How a nanobody's side chains meet an archaeal ester cyclase

The target here is an ester cyclase from Archaea, and the sequence shown may be one domain of it. The binder is a nanobody, a single antibody domain that makes contact mainly through three loops, CDR1, CDR2 and CDR3. Everything below, structures and outcomes alike, is computed; nothing has been measured in a laboratory.

Target sequence: MSIEDNKRIVLRFFEEGPSKGDLRAADELLAPNFALHTPLPSAPGIKGMNDVITACRSAFEHLNVTVEDMVAEEDKVAARFTARGIHKGAFMDLVPTGKSITMTGIEIFRIENGKIAELWGEANLLGLMQQLGILPPLGQ

Starting nanobody: DVQLQASGGGSVQAGGSLRLSCVASQNLPSNAIVGWYRQVPGSQRERVALIIFGFIAYAGSVEGRFTISRDNAKNSIYLQMNNLKPEDSAVYYCRAYSGKAYWGQGTQVTVSS

Structure prediction before any mutation:
Amino acid sequence: MSIEDNKRIVLRFFEEGPSKGDLRAADELLAPNFALHTPLPSAPGIKGMNDVITACRSAFEHLNVTVEDMVAEEDKVAARFTARGIHKGAFMDLVPTGKSITMTGIEIFRIENGKIAELWGEANLLGLMQQLGILPPLGQ
Amino acid sequence: DVQLQASGGGSVQAGGSLRLSCVASQNLPSNAIVGWYRQVPGSQRERVALIIFGFIAYAGSVEGRFTISRDNAKNSIYLQMNNLKPEDSAVYYCRAYSGKAYWGQGTQVTVSS
Repeated sequence: MSIEDNKRIVLRFFEEGPSKGDLRAADELLAPNFALHTPLPSAPGIKGMNDVITACRSAFEHLNVTVEDMVAEEDKVAARFTARGIHKGAFMDLVPTGKSITMTGIEIFRIENGKIAELWGEANLLGLMQQLGILPPLGQ
Repeated sequence: DVQLQASGGGSVQAGGSLRLSCVASQNLPSNAIVGWYRQVPGSQRERVALIIFGFIAYAGSVEGRFTISRDNAKNSIYLQMNNLKPEDSAVYYCRAYSGKAYWGQGTQVTVSS
């Protein structure tokens, strides 16, 4: 697979999963032994990824995830993203706040045999918690 | 199915201290969201302390006096409560979230003036 093919797989995953909520289409991009590494509490594997997508989409109205940039080398793609939405549903049992949020993050994807085999996800969860009023701004 | 057992409540005079403990029946993932809540009769349950995504958050009324901690090896969550006030009197509940929410049975804290 070329680096450009790997980038296309990752971009399509963002479109089908978090942006559209088409879990069947998103799962077709995941390897059967897919491994998920996320700071969010989740089940392992594909189930964990589906649960995270579902939780985010149910918690944030008008959820929009934009891929801002991608870099790739060998079997890995790093994608920088911005997620936006309105906190209208429960999120990890956090009571809806009604607040608009913007959260940035980077995910690293390992591609194997034309499928996403592994994902390491990190995001600005501190900024998210501050926007939701769970934590104070830094320096306060 | 995870069960949480809260203990350590009791009666104490204002200015005193108590340490609440909460033991999970099974290992919780290290990134499980854990916390302490309290409820006074006739009121909604309120968040007192939370460990979420590696951050610790406190209700403003207890900040500086209460400390939440977690011992993953013992499957335990603690709340150290110092400089207790009569308004801290409540039933205290521990909670864990890991795909599903789990609640402990309450433990009564009574602070006399």

Both chains are numbered sequentially as shown, not by an antibody scheme. On the target, the site combines a helical patch, Leu125, Leu126 and Met129, with loop residues Thr38 to Ala43, Phe91 to Leu94, and Ile134 and Leu135. Most of this surface is greasy. Asp93 supplies a negative charge, and the loops offer backbone groups that can hydrogen-bond. On the binder, CDR1 contributes residues around 31 to 33, CDR2 around 50 to 57, and CDR3 around 95 to 101.

Each step alters one or more binder residues in the best design so far, called the parent. Changes are carried forward only if the new design is predicted to bind better. Try answering each question before reading on.

How would you characterise the binding outcome of L50N, I52L and A57G, three changes in CDR2?
Result: Impaired binding, predicted to be far worse, so the parent stays. In the parent, Ile52 packs against the target's Leu94 and Met129, Ala57 against Ile134, and Leu50 lightly touches Leu94 and Ile134. The model gives no dependable placement for the variant, so its new contacts can't be read. Polar asparagine may suit these greasy neighbours poorly, but the three changes can't be separated.

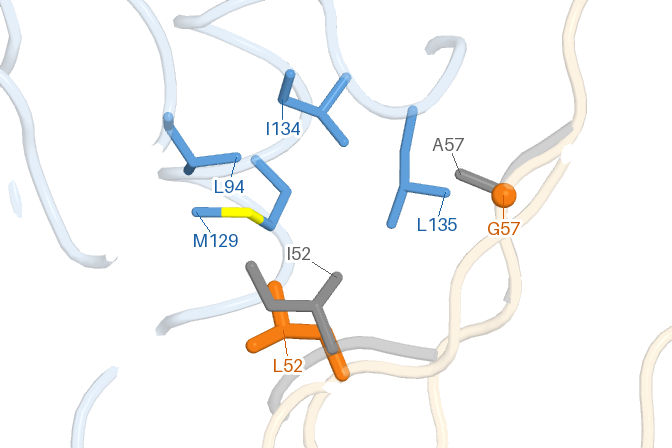
Close-up of I52L and A57G laid onto the earlier design's pose, old side chains gray, new ones orange, and target residues Leu94, Met129, Ile134 and Leu135 blue. Here and below, any dashes link polar atoms that lie close in one sampled model; the text counts only contacts that most of the models share.

F53W with F55V, both in CDR2: keep or toss, binding-wise?
Result: Toss; predicted binding worsens greatly. Phe53 sits among the target's Leu40, Met92, Leu125 and Met129. Tryptophan keeps most of that but trades Met92 for Phe91 and Leu128. Phe55 touches Leu125, Leu126 and Leu135, while valine reaches only Met129 and Leu135. The smaller side chain at 55 may fill the greasy patch less well, though the pair was tested together. The parent is unchanged.

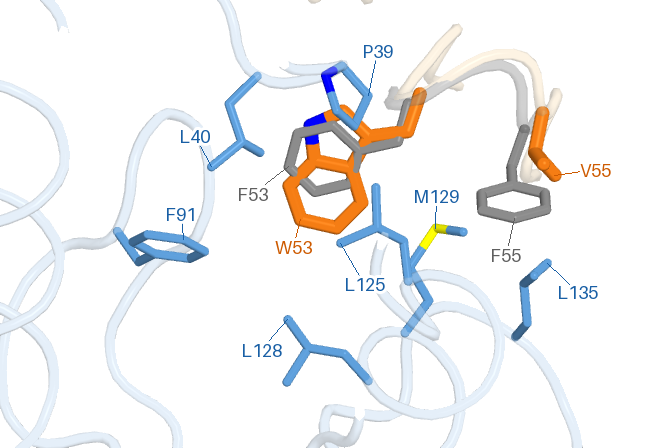
Close-up of F53W and F55V beside target residues Leu40, Phe91, Leu125, Leu128, Met129 and Leu135.

Suppose the parent acquires F55L in CDR2 and A101D in CDR3. Which direction would binding move?
Result: Downward, most likely; the prediction is plainly worse, and neither change is kept. Leu55 still packs on the target's Leu126 and Leu135, losing only Leu125. At 101, alanine merely grazes Asp93, whereas aspartate puts a second negative charge close to it. Repulsion between like charges is a plausible reason, although this step alone can't assign the blame.

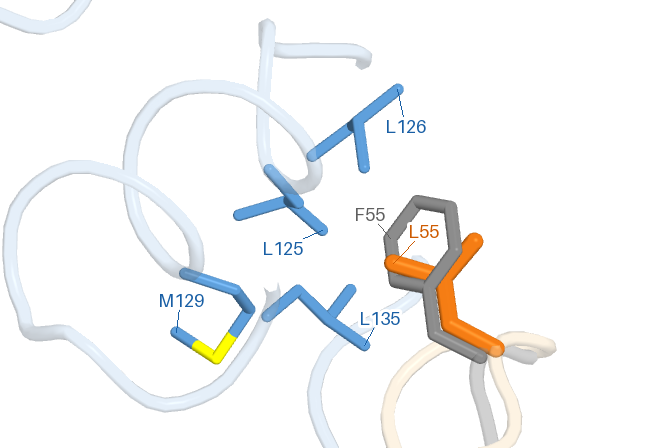
Close-up of F55L near target residues Leu125, Leu126, Met129 and Leu135.

Does R95V, a single change in CDR3, improve binding, or is it a liability?
Result: It's a liability, and the predicted loss is large. Arg95 packs on the target's Asp93 and forms a salt bridge with it. Valine has no charge, so it can't replace that attraction, which probably accounts for much of the loss. The variant's own pose is too uncertain to show what valine does instead. Arg95 remains in the parent.

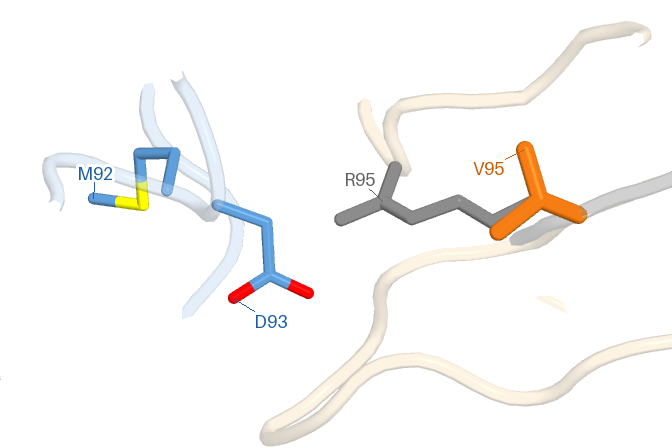
Close-up of R95V laid onto the earlier design's pose, with target residues Met92 and Asp93.

Evaluate A32T in CDR1, I52A in CDR2 and Y97N in CDR3, taken together: better binder, worse binder, or equivalent?
Result: Worse binder, by prediction, and the parent stands. Ala32's light touch on the target's Pro41 disappears with threonine. Ile52 packs on Leu94 and Met129, but alanine only brushes Met129. Tyr97 packs on Pro41, Met92 and Asp93, and asparagine keeps only faint contact with them. Less greasy and aromatic surface is the likely theme, shared among the three changes.

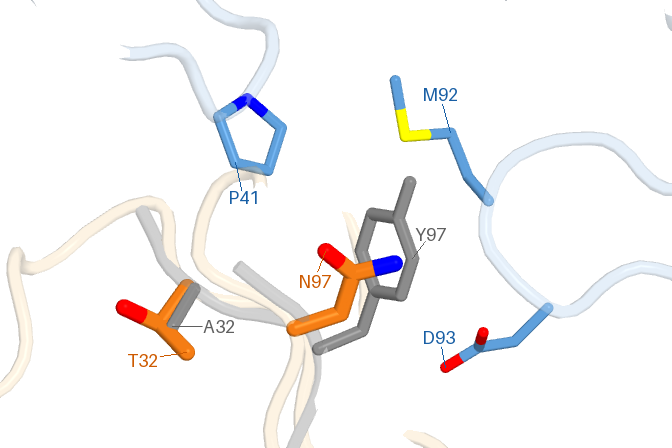
Close-up of Y97N and A32T beside target residues Pro41, Met92 and Asp93.

How would you describe the impact of S98D, in CDR3, on binding?
Result: Positive, most likely; the design is predicted to be better and becomes the new parent, carrying Asp98. Ser98 lightly touches the target's Pro41, and Asp98 lightly touches Pro41 and Ser42. Elsewhere, Asn31 loses a hydrogen bond to the backbone of Leu40. These contacts don't explain the gain.

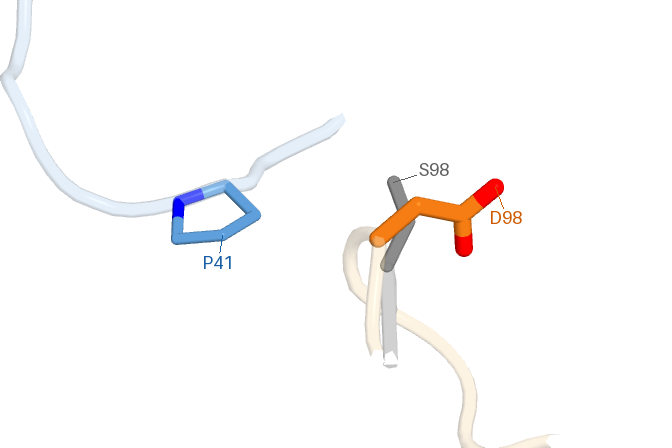
Close-up of S98D next to target residue Pro41.

Characterise the binding outcome of F55L, now as a lone change in the parent with Asp98.
Result: Essentially unchanged binding, according to the prediction, so the parent keeps Phe55. In this parent, Phe55 packs on the target's Leu126 and Leu135; leucine holds both and adds Met129. Both side chains are greasy, which may be why the swap is tolerated. It also makes A101D the likelier culprit in the earlier pairing, though the parent has changed since.

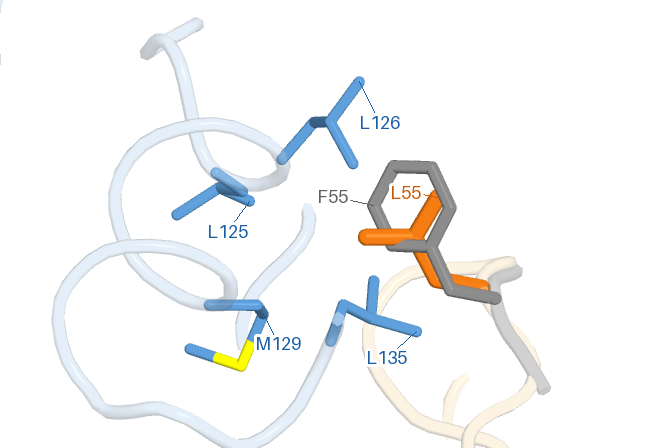
Close-up of F55L among target residues Leu125, Leu126, Met129 and Leu135.

F53L in CDR2 with G99R in CDR3: keep or toss?
Result: Toss; binding is predicted to worsen. Phe53 packs on the target's Leu40, Met92, Leu125 and Met129, but leucine holds only Leu40 and Leu125. Gly99 barely meets Pro41, while arginine packs on Ser42 and Ala43. Asn31 also regains its hydrogen bond to the Leu40 backbone, and Ile33 loses Pro41. The smaller side chain at 53 may cost more than these gains return, but the pair isn't separated. The parent stays put.

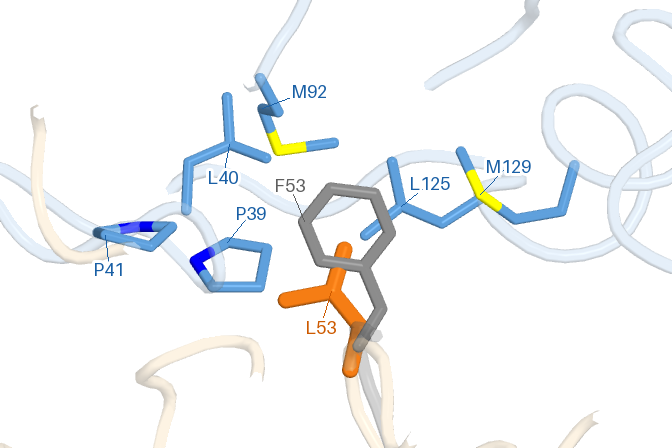
Close-up of F53L near target residues Leu40, Pro41, Met92, Leu125 and Met129.

Suppose the parent instead takes F53L in CDR2 plus Y97F and D98E in CDR3. Where would binding go?
Result: Downward, most likely, and by a large predicted margin. Leu53 again loses the target's Met92 and Met129. Phe97 keeps Met92 but gives up Tyr97's packing on Pro41, and Glu98 touches Pro41 without reaching Ser42. Lost greasy contact at 53 is a reasonable suspect, yet any of the three could contribute. None is carried forward.

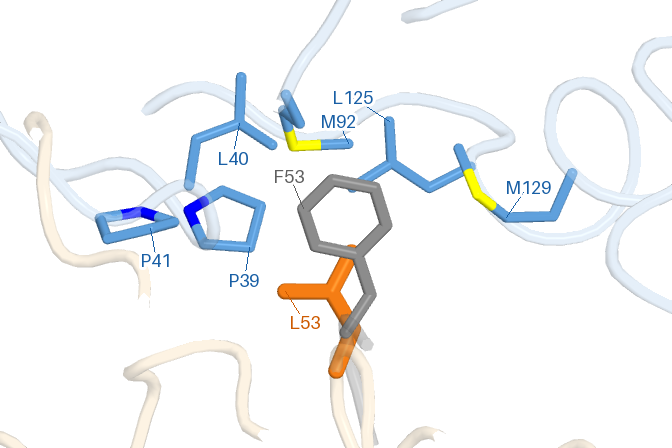
Close-up of F53L with target residues Leu40, Pro41, Met92, Leu125 and Met129.

Do R95K and G99L, both in CDR3, improve binding, or are they a liability?
Result: They improve it, by prediction, and both enter the new parent alongside Asp98. Lys95 keeps the packing and salt bridge that Arg95 makes with the target's Asp93, and adds a hydrogen bond to that residue's backbone. Leu99 packs on Ser42, where Gly99 only brushed Pro41. Asn31 also regains its hydrogen bond to the Leu40 backbone, and Ala101 now packs on Asp93. A retained positive charge fits the result, but credit can't be split between the two changes.

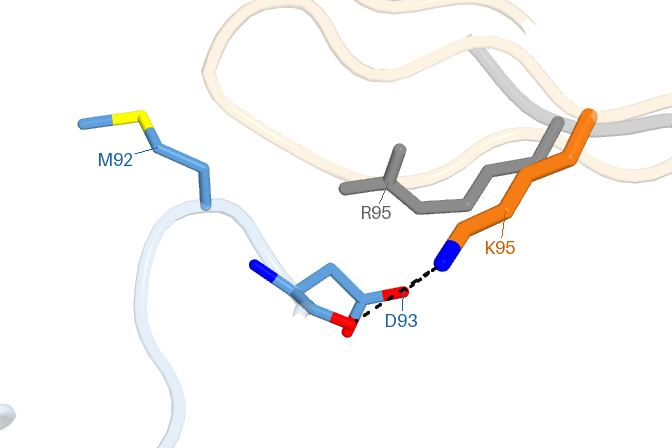
Close-up of R95K facing target residues Met92 and Asp93.

Evaluate K95R with Y97F, again in CDR3: better binder, worse binder, or equivalent?
Result: Worse binder, the prediction says, so Lys95 and Tyr97 stay. Arg95 keeps the salt bridge to the target's Asp93 but not lysine's hydrogen bond to its backbone. Phe97 keeps Met92 and Asp93 but loses Pro41. Ile52 gains Leu94 and Phe53 gains Met92, while Ala101 loses Asp93. The missing hydrogen bond may matter, though Y97F could share the cost.

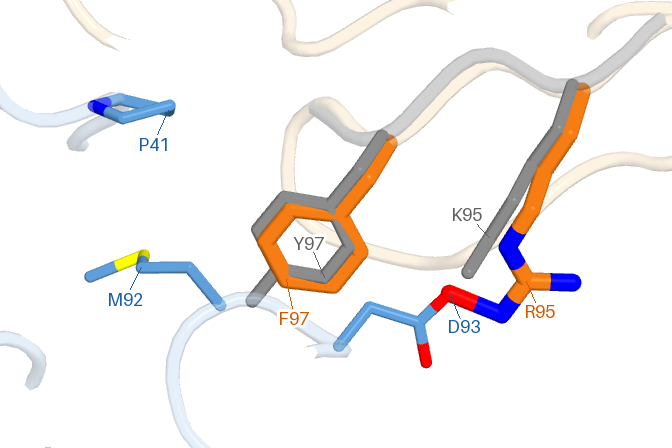
Close-up of Y97F and K95R beside target residues Pro41, Met92 and Asp93.

How would you describe the impact of F53I in CDR2 together with K95N in CDR3?
Result: Negative, most likely, with a large predicted drop; the parent holds. Asn95 has no steady contact with the target, so the salt bridge and hydrogen bond to Asp93 both vanish. Ile53 keeps Leu40 and Leu125 but loses Met129. Some neighbours gain contacts and others lose them. Loss of the positive charge at 95 is the simplest explanation, in line with R95V, but F53I may add to it.

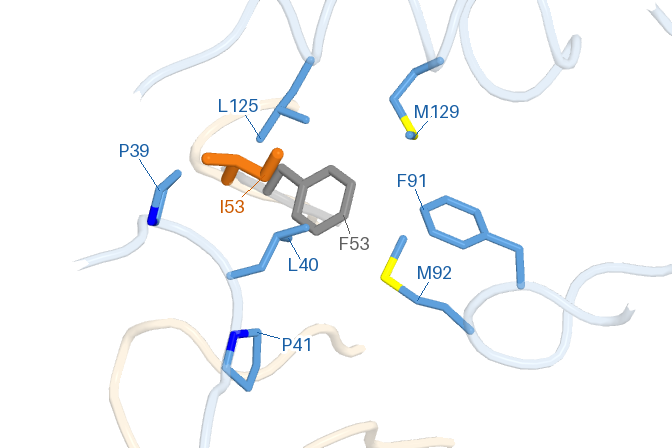
Close-up of F53I near target residues Leu40, Phe91, Met92, Leu125 and Met129.

Characterise the binding outcome of N31Y, a single change in CDR1.
Result: Impaired binding, predicted to be far worse. Asn31's side chain hydrogen-bonds to the backbone of the target's Pro39 and Leu40. Tyr31 packs on Pro41 instead, and those hydrogen bonds are gone. Ile52 gains Leu94, while Ala101 loses Asp93. The lost polar contacts probably outweigh the added packing, so Asn31 remains in the parent.

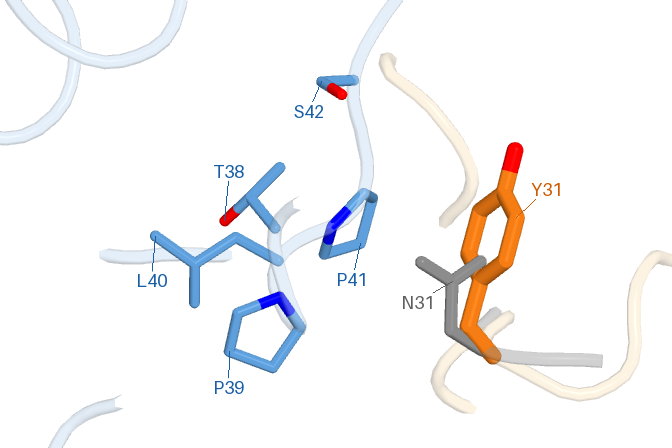
Close-up of N31Y beside target residues Thr38, Pro39, Leu40, Pro41 and Ser42.

F53M, F55Q and I56L, all in CDR2: keep or toss?
Result: Toss; predicted binding falls a long way, and the parent is untouched. Met53 keeps the target's Leu40, Leu125 and Met129. Gln55, however, holds only Leu135, where Phe55 also packs on Leu125 and Leu126. Position 56 grazes Leu135 before and after. A polar side chain at greasy position 55 is the likeliest problem, though the changes were made together.

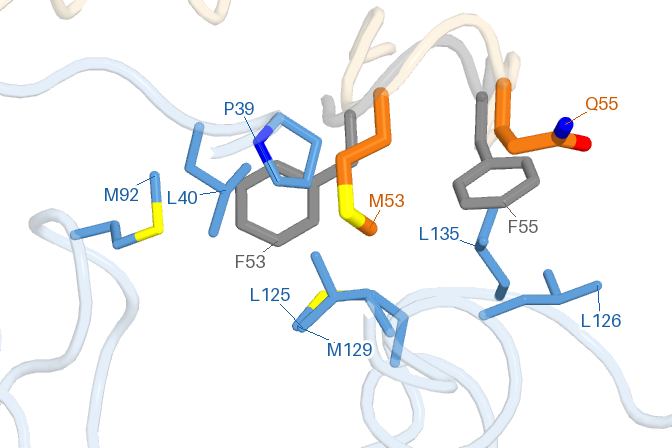
Close-up of F53M and F55Q among target residues Leu40, Met92, Leu125, Leu126, Met129 and Leu135.

If the parent acquires F53W alone, in CDR2, which direction would binding move?
Result: Downward, most likely; the prediction is plainly worse, and Phe53 stays. Trp53 keeps the target's Leu40, Leu125 and Met129 and even adds Phe91, while neighbouring Phe55 loses Leu125. Tryptophan's extra bulk may disturb the fit, but the contacts alone don't settle it.

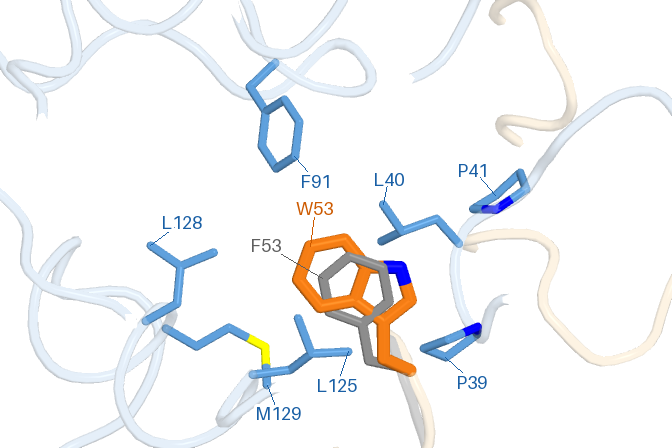
Close-up of F53W near target residues Leu40, Phe91, Leu125, Leu128 and Met129.

Do N31V in CDR1, F53W in CDR2 and A101Y in CDR3 improve binding, or are they a liability?
Result: They're a liability, with a large predicted loss, and none is adopted. The variant has no trustworthy pose, so only the parent's contacts can be discussed. Asn31 hydrogen-bonds to the backbone of the target's Pro39 and Leu40, which valine's side chain can't do. Phe53 packs on Leu40, Leu125 and Met129, and Ala101 on Asp93. The lost hydrogen bonds may matter, but three changes are entangled.

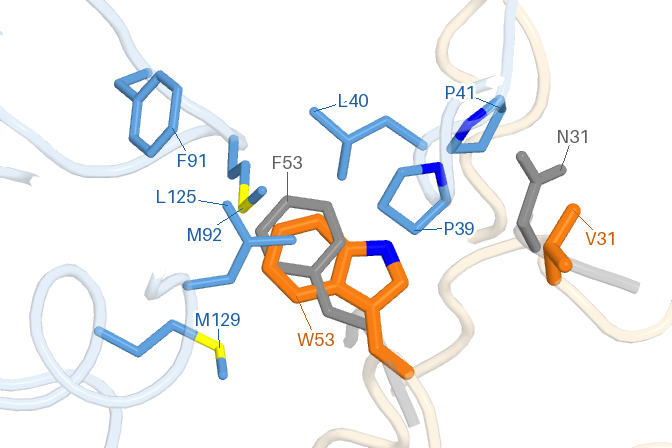
Close-up of F53W and N31V with target residues Pro39, Leu40, Pro41, Phe91, Leu125 and Met129.

Evaluate N31W in CDR1, F53I in CDR2 and Y97V in CDR3: better binder, worse binder, or equivalent?
Result: Worse binder, and far worse by prediction; the parent survives. Again the model can't place the variant reliably. What is at stake is Asn31's hydrogen bonding to Pro39 and Leu40, Phe53's greasy packing, and Tyr97's contacts with the target's Pro41, Met92 and Asp93. Valine lacks tyrosine's aromatic ring, which may contribute, but no single change can be singled out.

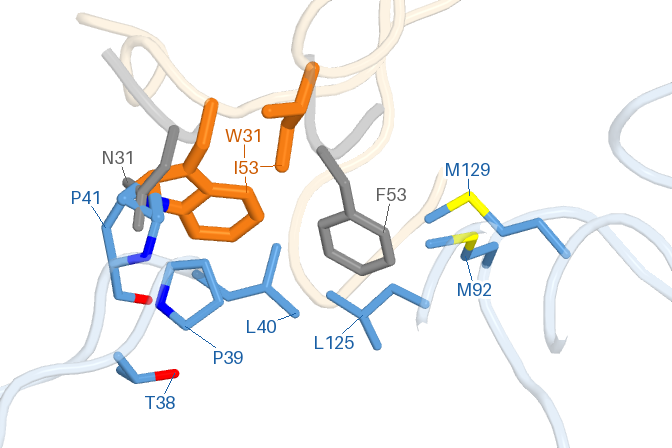
Close-up of N31W and F53I beside target residues Pro39, Leu40, Pro41, Leu125 and Met129.

How would you describe the impact of N31K and I33S in CDR1, combined with F55L in CDR2?
Result: Positive, most likely; the design is predicted to be better, and all three changes are adopted. Lys31 gives up Asn31's hydrogen bonds but makes one to the backbone of the target's Thr38 and packs on Pro39 and Pro41. Ser33 only grazes Met92, where Ile33 packed on Pro41 and Met92. Leu55 swaps Leu125 for Met129. Ile52 and Phe53 gain Met92, Leu99 gains Pro41, and Ala101 loses Asp93. Lysine's combination of polar and packing contact may help, but the trio shares the credit.

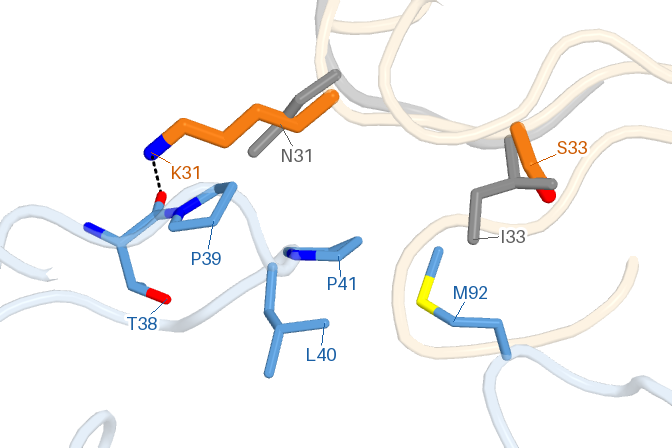
Close-up of N31K and I33S near target residues Thr38, Pro39, Leu40, Pro41 and Met92.

That is the last step, so its design is the overall best, predicted to bind far better than the start. It carries N31K, I33S, F55L, R95K, S98D and G99L.

Final nanobody: DVQLQASGGGSVQAGGSLRLSCVASQNLPSKASVGWYRQVPGSQRERVALIIFGLIAYAGSVEGRFTISRDNAKNSIYLQMNNLKPEDSAVYYCKAYDLKAYWGQGTQVTVSS

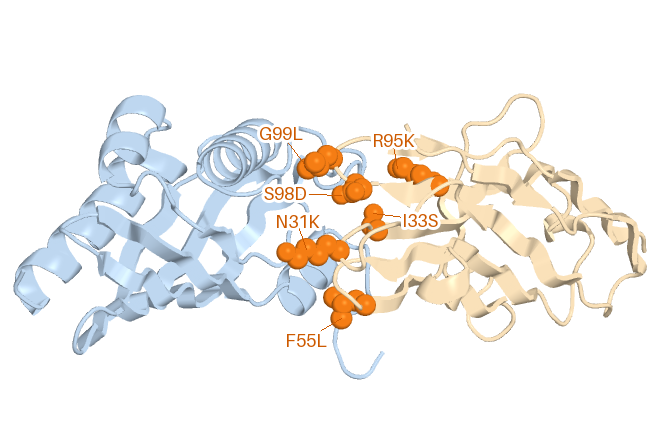
The whole final complex, target pale blue and binder pale orange, with the side chains that differ from the start as orange spheres.

What does this target want from a binder? The predictions favor a positive charge at position 95, facing the target's Asp93. Lysine and arginine both make the salt bridge, and the designs with valine or asparagine there fare far worse. A negative charge at 101, close to Asp93, looks unwise, though it was tried only in a pair.

Position 53 favors phenylalanine, set among Leu40, Phe91, Met92, Leu125 and Met129. Tryptophan alone is predicted to be worse, and leucine, isoleucine and methionine appear only in losing combinations. Position 55 wants a greasy side chain: phenylalanine and leucine look interchangeable, while valine and glutamine came with large predicted losses in mixed steps. Ile52 and Ala57 add greasy contact with Leu94, Met129, Ile134 and Leu135, and are best left alone on this evidence.

Position 31 favors a side chain that can hydrogen-bond to the loop backbone at Thr38 to Leu40, as asparagine and lysine do. Tyrosine there is predicted to be much worse despite its packing. Tyr97 is worth keeping for Met92 and Asp93, since every design that replaced it was predicted to do worse, always alongside other changes. Aspartate at 98 is favored for reasons the contacts don't reveal. Leucine at 99 and serine at 33 arrived in winning groups, so their own value remains open.